Mutating a minibinder against an Exiguobacterium protein

The target was an aminoglycoside phosphotransferase domain-containing protein from Exiguobacterium.

Target sequence: MTREEWIQSFDLDVAEIFSVTDSYSSEVDRLVLRDGRTVFLKRPYTADKWYREHGWLTYLASRVAVPKILMAARPTEQTTGAFVLEALAGSTIEKVTPELVSQIGRLHATLHTCTREAYGDFEENGFTAFTSQDWRVFRNAKMTSFEPAIQQVLPPALYQAAFTELKRRERELPEPSRPVAVHLDFRLGNLLADGGNLTGLIDFETSRFGATEIDFTKLDRDVFQGGSALLGAYQNGYGQIRTPEPIEVYLPYYRLFEALTGIGWCVQRGLAQHQQFFDNNHARLLIELERTSIFEER

Starting binder sequence: MSKEILEILKEALYIVDKIIEKIINILFEIYKEAKTKDKKERKKLKKEFKILVRIIVFLYSIANKIYKEIKKIEK

Predicted starting complex, target first:
């Protein structure tokens, strides 16, 4: 169904339509209704994306500040479904203060208090546990899916060094946490703020019940590399709700992991269309390689 | 005028990308060489590697700025 057919089907009285760019899993449109309200029409590209986000938004509605589902149409044989979301106040965060970062930490900890007995996800029939309950299997499957693409663009010696170092850093990771709600794309672009106050968290198309370790990687890029004061503010806010995580223990592994998976992602999608993201991740990889054991005595 | 500027920007991007390629090849040789060297030589090679990484990071920032200008004109 087209955007216009969905608007008619939901009986929405729309005054203006603005397409939201930079969505890779859904078509997203901001709708200004004639009564002045703003809502979002979200049309996932696949049925599994619909079930995941719908399940997460429904589950989190009473637990974390997330958009309310106003209307929903389930996937059929002919459509991948759609839903209409409330618009949270404010806009995505581009600049941070220690005060806002503390609020981000508190919200993230609140999300991590949402526990389950098994690693898993929301599917058509509700929660479904992963076949393996070893979190390392889930984490490593993501890397394995990118390895051929990464190998295409790295010189063999650098490829070998990167993956040898990745395995070395993996051995320094503590045991994975019990299954908790993890966003897997927890970054400033998925957080909304109004007047310096956090209003909520969006975009649950990648969320899982998983281990906390993986959920800090985007904040390292967006916030923690801005200085120790910001990491301290985050940990202080996080600590109001849940025992602070040893983020500094996770980050050496995940900096290298993120650089490699980012390179692989760009190659799979086409380098020319994603050149800036590729360049950024390639630079991150090179920085991490200068820290390898071959240059440092072990 | 826009077409002429666009051609100049595309040529500049090509040159920057070629310089980056050459430096990456040098990094590969330094990394390979470091595997067979003693502690003193590895420390020297690490310094060289670090300098070239900083140059690549700078060149990537330049390439990204050129790319963004190209996209503005092509709109």
């Amino acid at each position: 169904m087209t955007r216009e057919e969905w608007i008619q089907s939901f009986d929405l009285d729309v005054a203006e339509i603005f397409s939201v760019t930079d969505s890779y899993s859904s078509e997203v449109d901001r709708l200004v209704l004639r009564d002045g309200r703003t809502v979002f029409l979200k049309r996932p590209y696949t049925a599994d994306k619909w079930y995941r986000e719908h399940g997460w938004l429904t589950y989190l509605a009473s637990r974390v500040a997330v958009p309310k589902i106003l209307m929903a149409a389930r996937p059929t044989e002919q459509t991948t479904g759609a839903f209409v979301l409330e618009a949270l106040a404010g806009s995505t965060i581009e600049k941070v203060t220690p005060e806002l970062v503390s609020q981000i930490g508190r919200l993230h900890a609140t999300l991590h208090t949402c526990t389950r007995e098994a690693y898993g996800d929301f599917e058509e029939n509700g929660f479904t546990a992963f076949t393996s309950q070893d979190w390392r299997v889930f984490r490593n499957a993501k890397m394995t899916s990118f390895e051929p693409a990464i190998q295409q663009v790295l010189p063999p010696a650098l490829y070998q060094a990167a993956f040898t170092e990745l395995k070395r850093r993996e051995r320094e990771l503590p045991e994975p946490s019990r299954p908790v709600a993890v966003h897997l794309d927890f970054r400033l672009g998925n957080l909304l703020a109004d007047g310096g106050n956090l209003t909520g968290l969006i975009d649950f198309e990648t969320s899982r019940f998983g281990a906390t370790e993986i959920d800090f990687t985007k904040l390292d890029r967006d916030v923690f590399q801005g200085g120790s004061a910001l990491l301290g503010a985050y940990q202080n806010g996080y600590g109001q709700i849940r025992t602070p995580e040893p983020i500094e223990v996770y980050l050496p592994y995940y900096r290298l992991f993120e650089a490699l998976t980012g390179i692989g992602w760009c190659v799979q999608r086409g380098l020319a269309q994603h050149q800036q993201f590729f360049d950024n991740n390639h630079a991150r990889l090179l920085i991490e390689l200068e820290r390898t054991s071959i240059f440092e005595e072990r | 005028m826009s077409k002429e500027i666009l051609e100049i920007l595309k040529e500049a991007l090509y040159i920057v990308d070629k310089i980056i390629e050459k430096i990456i090849n040098i990094l590969f040789e330094i990394y390979k060489e470091a595997k067979t060297k003693d502690k003193k030589e590895r420390k020297k090679l690490k310094k060289e590697f670090k300098i070239l990484v900083r140059i690549i990071v700078f060149l990537y920032s330049i390439a990204n700025k050129i790319y963004k200008e190209i996209k503005k004109i092509e709109k």

Every structure and effect on binding described here was predicted by computation, and none was measured.

The first variant introduced V53D into the starting binder, the initial parent sequence. Val53, on the binder's second helix, rested against target Leu286 and Ile287. Predicted affinity fell, and the mutation was dropped. The variant could not be placed reliably on the target, plausibly because a carboxylate is costly to bury against nonpolar side chains.

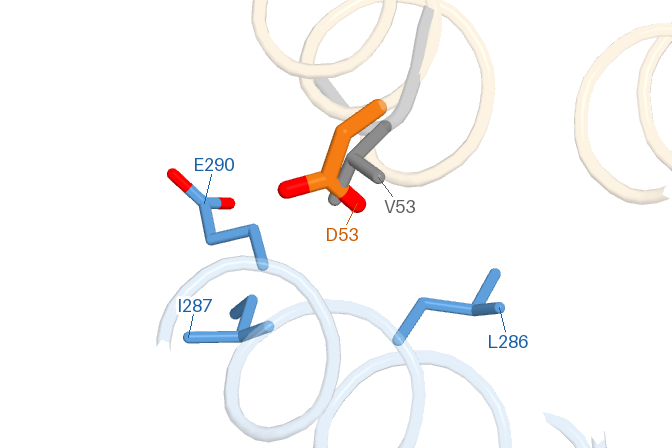
V53D overlaid on the parent's pose near target Leu286, Ile287 and Glu290, with the old side chain gray, the new one orange and target residues blue. Dashes in these pictures mark polar contacts in a single prediction; the text follows the consensus of the predictions, so the two can differ.

Y67R replaced a second-helix tyrosine that hydrogen-bonded to the backbone of target Ala272. This variant outperformed the parent sequence in silico and took its place. Arg67 lay against target Gln275 and formed a salt bridge with Asp279, a charge pairing that probably outweighed the lost hydrogen bond.

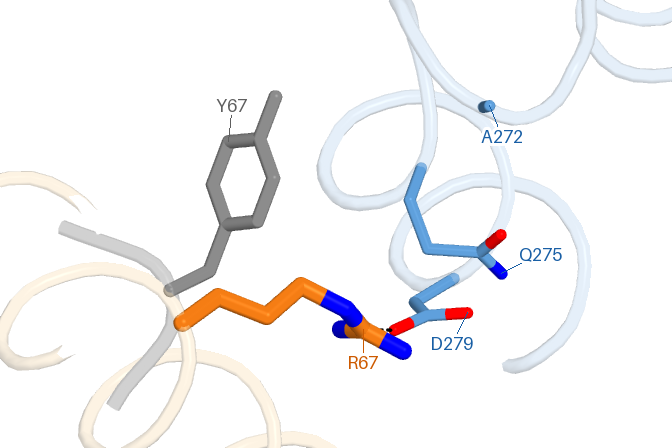
Y67R with target Ala272, Gln275 and Asp279.

R67H exchanged that arginine, the partner of target Gln275 and Asp279, for histidine. The mutation was predicted to diminish binding, so arginine stayed. His67 only grazed Gln275, and the salt bridge disappeared, although binder Val57 gained contact with target Ile287. Histidine, shorter and mostly neutral, was likely a poor partner for the aspartate.

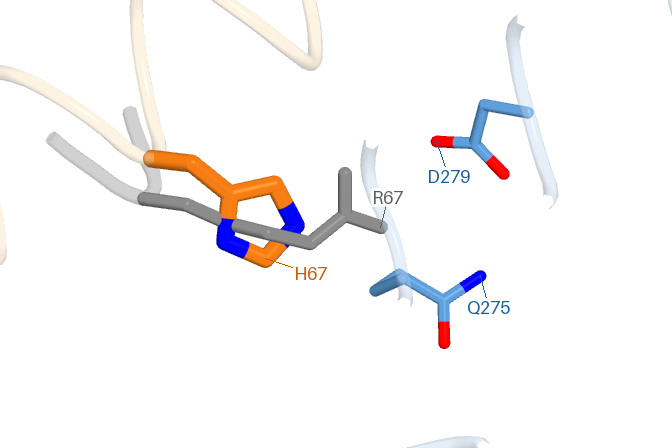
R67H with target Gln275 and Asp279.

V57P and Y60L came together on the second helix. Val57 lightly touched target Ala283 and Ile287, while Tyr60 lay against target Asp279 and His282 and hydrogen-bonded to the latter. Predicted affinity fell sharply, and neither mutation was kept. No reliable bound arrangement emerged. Proline lacks the amide hydrogen that a helix needs and was the likelier cause, but neither change was tested alone.

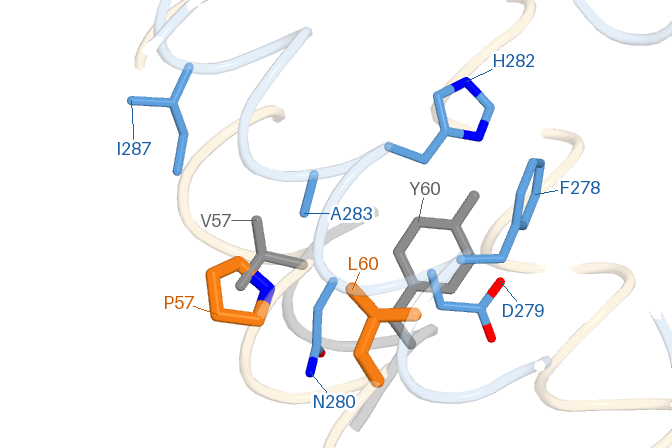
V57P and Y60L with target Phe278, Asp279, Asn280, His282, Ala283 and Ile287.

On the first helix, F28M replaced a phenylalanine that contacted target Ala157 and Leu158. Predicted affinity rose greatly, and the variant became the parent sequence. Met28 touched the same residues, so the contacts alone did not explain the gain. A flexible methionine may have fitted this nonpolar patch more comfortably than a rigid ring.

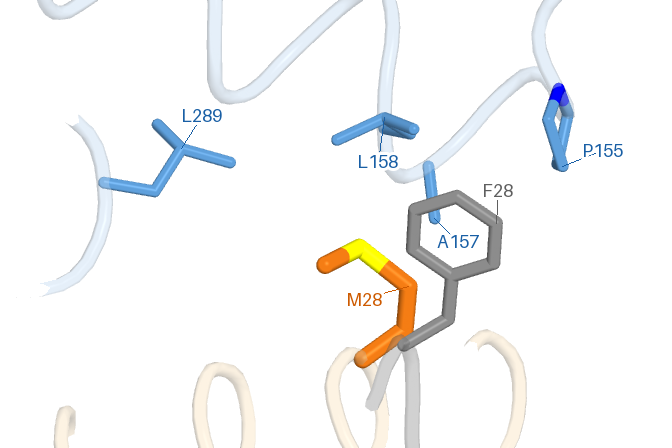
F28M with target Pro155, Ala157, Leu158 and Leu289.

The next variant combined L45I and I56T on the second helix, where Leu45 brushed target Phe295 and Ile56 sat against target Leu286. It underperformed in silico and was set aside. Both new residues kept those contacts. Elsewhere, binder Arg54 gained a salt bridge to target Glu290, and binder Ile30 lost contact with Phe295. Threonine's hydroxyl may have been unfavorable beside leucine, though L45I could also have contributed.

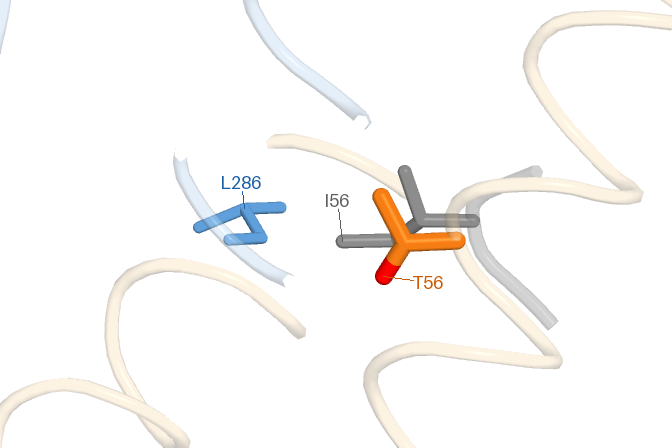
I56T with target Leu286.

L27I and M28S altered neighbors on the first helix, where Leu27 touched target Leu286 and Met28 covered target Ala157 and Leu158. Together they were predicted to diminish binding and were discarded. Ile27 reached target Leu158 as well as Leu286, while Ser28 touched target Pro155 and Leu158. Other contacts appeared too, including a hydrogen bond from binder Tyr31 to target Thr292. These perhaps failed to make up for methionine's nonpolar surface, although the effect of L27I could not be separated.

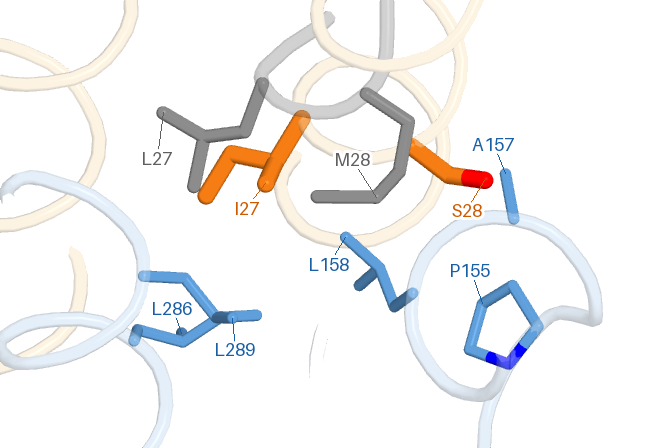
L27I and M28S with target Pro155, Ala157, Leu158, Leu286 and Leu289.

M28Y changed only the methionine lying against target Ala157 and Leu158. The variant underperformed by a wide margin in silico, and methionine remained. Tyr28 contacted target Pro155 and Ala157 but no longer Leu158. Taken with the phenylalanine result, this suggested that aromatic rings fitted the patch poorly.

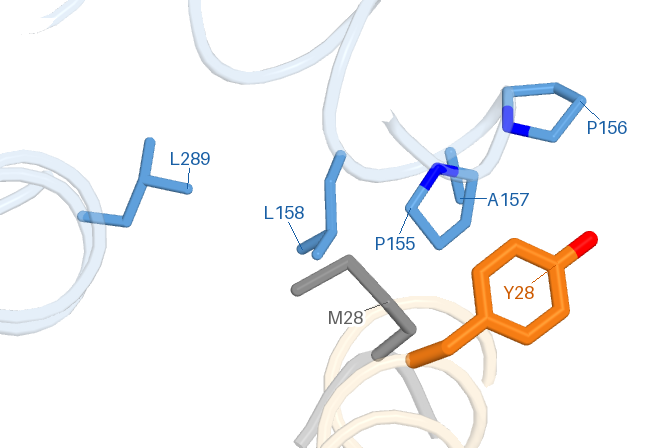
M28Y with target Pro155, Pro156, Ala157, Leu158 and Leu289.

Y31R replaced a first-helix tyrosine nestled among target Ala161, Thr292, Ile294 and Phe295. Predicted affinity fell, leaving the parent sequence unchanged. Arg31 hydrogen-bonded to target Thr292 and the backbone of Leu289 and still touched Phe295, but it gave up Ala161 and Ile294. Binder Tyr60 also lost contact with target Ala283. The new hydrogen bonds apparently did not repay the lost nonpolar packing.

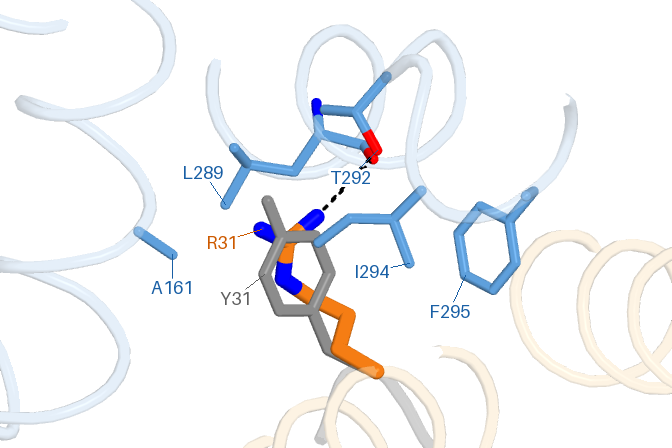
Y31R with target Ala161, Leu289, Thr292, Ile294 and Phe295.

K46R and Y60N were paired on the second helix. Lys46 lay along target Glu290 and Phe295 and formed a salt bridge with Glu296, while Tyr60 touched target Asp279, His282 and Ala283, with a hydrogen bond to His282. The pair was predicted to boost binding, and both entered the parent sequence. Arg46 kept the packing but moved the salt bridge to Glu290, also hydrogen-bonding to that residue's backbone. Asn60 retained only Asp279. Binder Tyr31 gained target Leu289, whereas binder Val53 and Asn64 lost their packing against target Ile287 and Gln276, respectively. Arginine's ability to donate several hydrogen bonds offered a plausible explanation, but neither mutation could be credited alone.

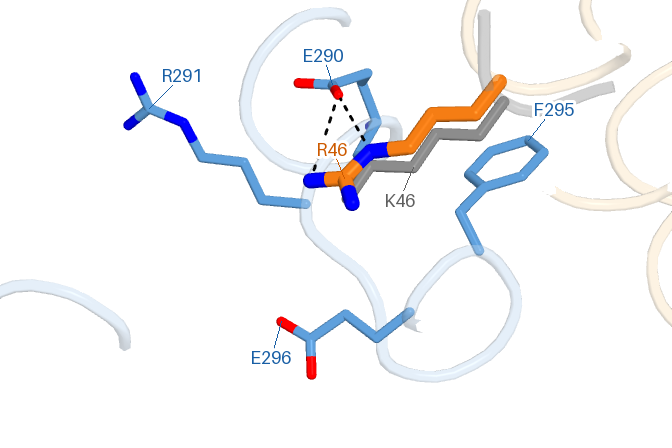
K46R with target Glu290, Arg291, Phe295 and Glu296.

N64K lengthened a second-helix residue that now only skimmed target Gln276. Predicted affinity was essentially unchanged, and asparagine was retained. Lys64 made fuller contact with Gln276, but touching this polar side chain seemed to be worth little.

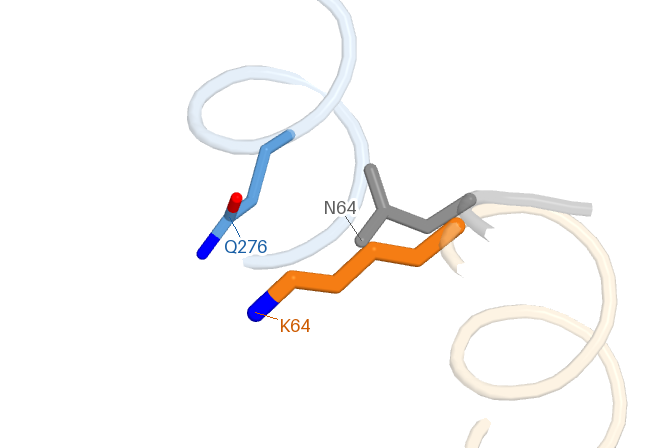
N64K with target Gln276.

R67Q put glutamine in place of the arginine that contacted target Gln275 and paired with Asp279. The mutation was predicted to diminish binding severely and was rejected. Gln67 made only marginal contact with Gln275 and had no salt bridge. Tyrosine, histidine and glutamine had all fared worse than arginine, pointing to a preference for a long, positively charged side chain.

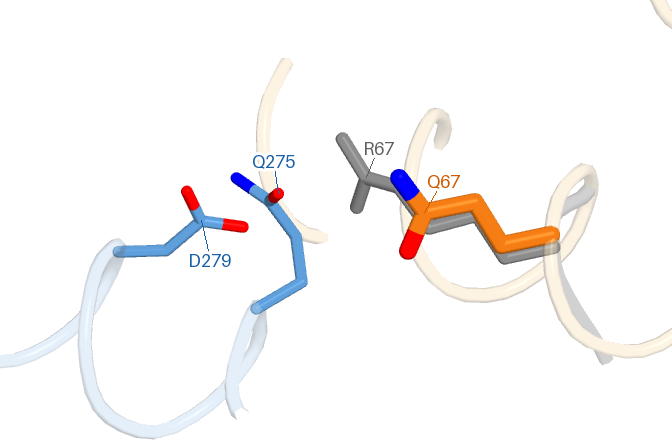
R67Q with target Gln275 and Asp279.

F49L substituted leucine for a second-helix phenylalanine seated against target Leu289, Glu290 and Phe295. Predicted affinity fell steeply, so phenylalanine stayed. Leu49 kept Glu290 and Phe295 but did not reach Leu289. Binder Ile30 and Arg46 lost packing against target Phe295 and Glu290, respectively, although binder Arg42 gained some against target Ile294. The larger ring probably filled this space and supported the contacts around it.

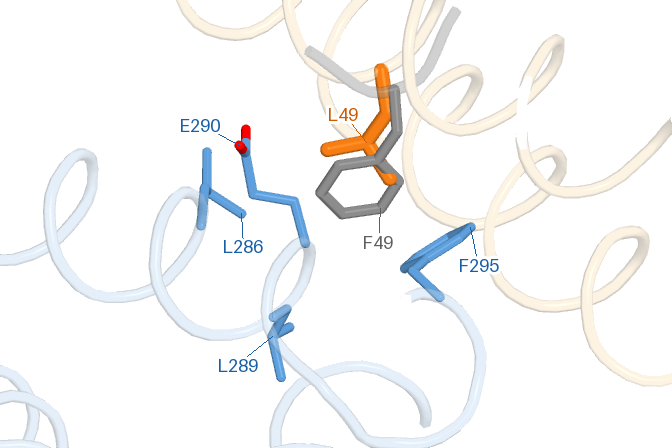
F49L with target Leu286, Leu289, Glu290 and Phe295.

D17R, on the first helix, was combined with K37A, in the binder's loop. Neither original residue had a lasting contact with the target. The variant performed about as well as the parent sequence in silico and was not adopted. Arg17 just reached target Gln275, Ala37 made no persistent contact, and binder Asn64 settled against target Gln276. Both mutated positions were probably too peripheral to matter much.

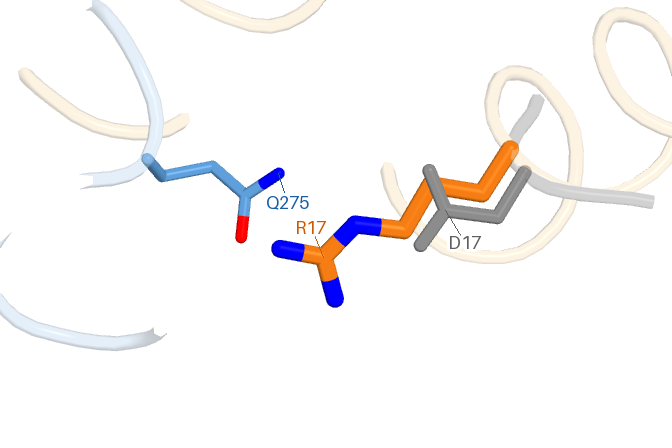
D17R with target Gln275.

The best design overall carried F28M, K46R, Y60N and Y67R. It far outperformed the starting binder in silico, and its interface was modelled with confidence.

Final binder sequence: MSKEILEILKEALYIVDKIIEKIINILMEIYKEAKTKDKKERKKLRKEFKILVRIIVFLNSIANKIRKEIKKIEK

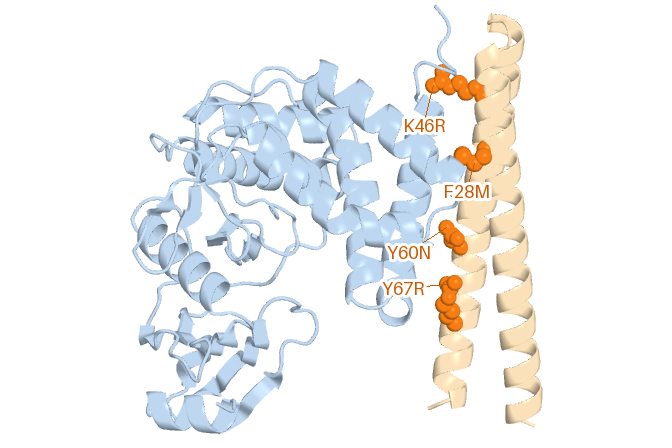
The final complex, with the target pale blue, the binder pale orange and the side chains that differ from the start shown as orange spheres.

For this target, the predictions favored a nonpolar binder face flanked by positive charges. Binder Leu27, Val53 and Ile56 covered target Leu286, while the aromatic rings of binder Tyr31 and Phe49 lay against target Leu289 and Phe295. At binder position 28, flexible methionine was preferred to either ring tried beside target Ala157 and Leu158. Arginine was favored at binder position 67, where it paired with target Asp279. Binder Arg46, which engaged target Glu290, was favored in combination with Asn60.

The predictions argued against aspartate at binder position 53, arginine at 31, leucine at 49 and loss of the positive charge at 67. Less firmly, since they were tried only in paired mutations, they also discouraged small polar residues at 28 and 56 and proline within the second helix. The substitutions tried at 17, 37 and 64 offered no clear predicted benefit.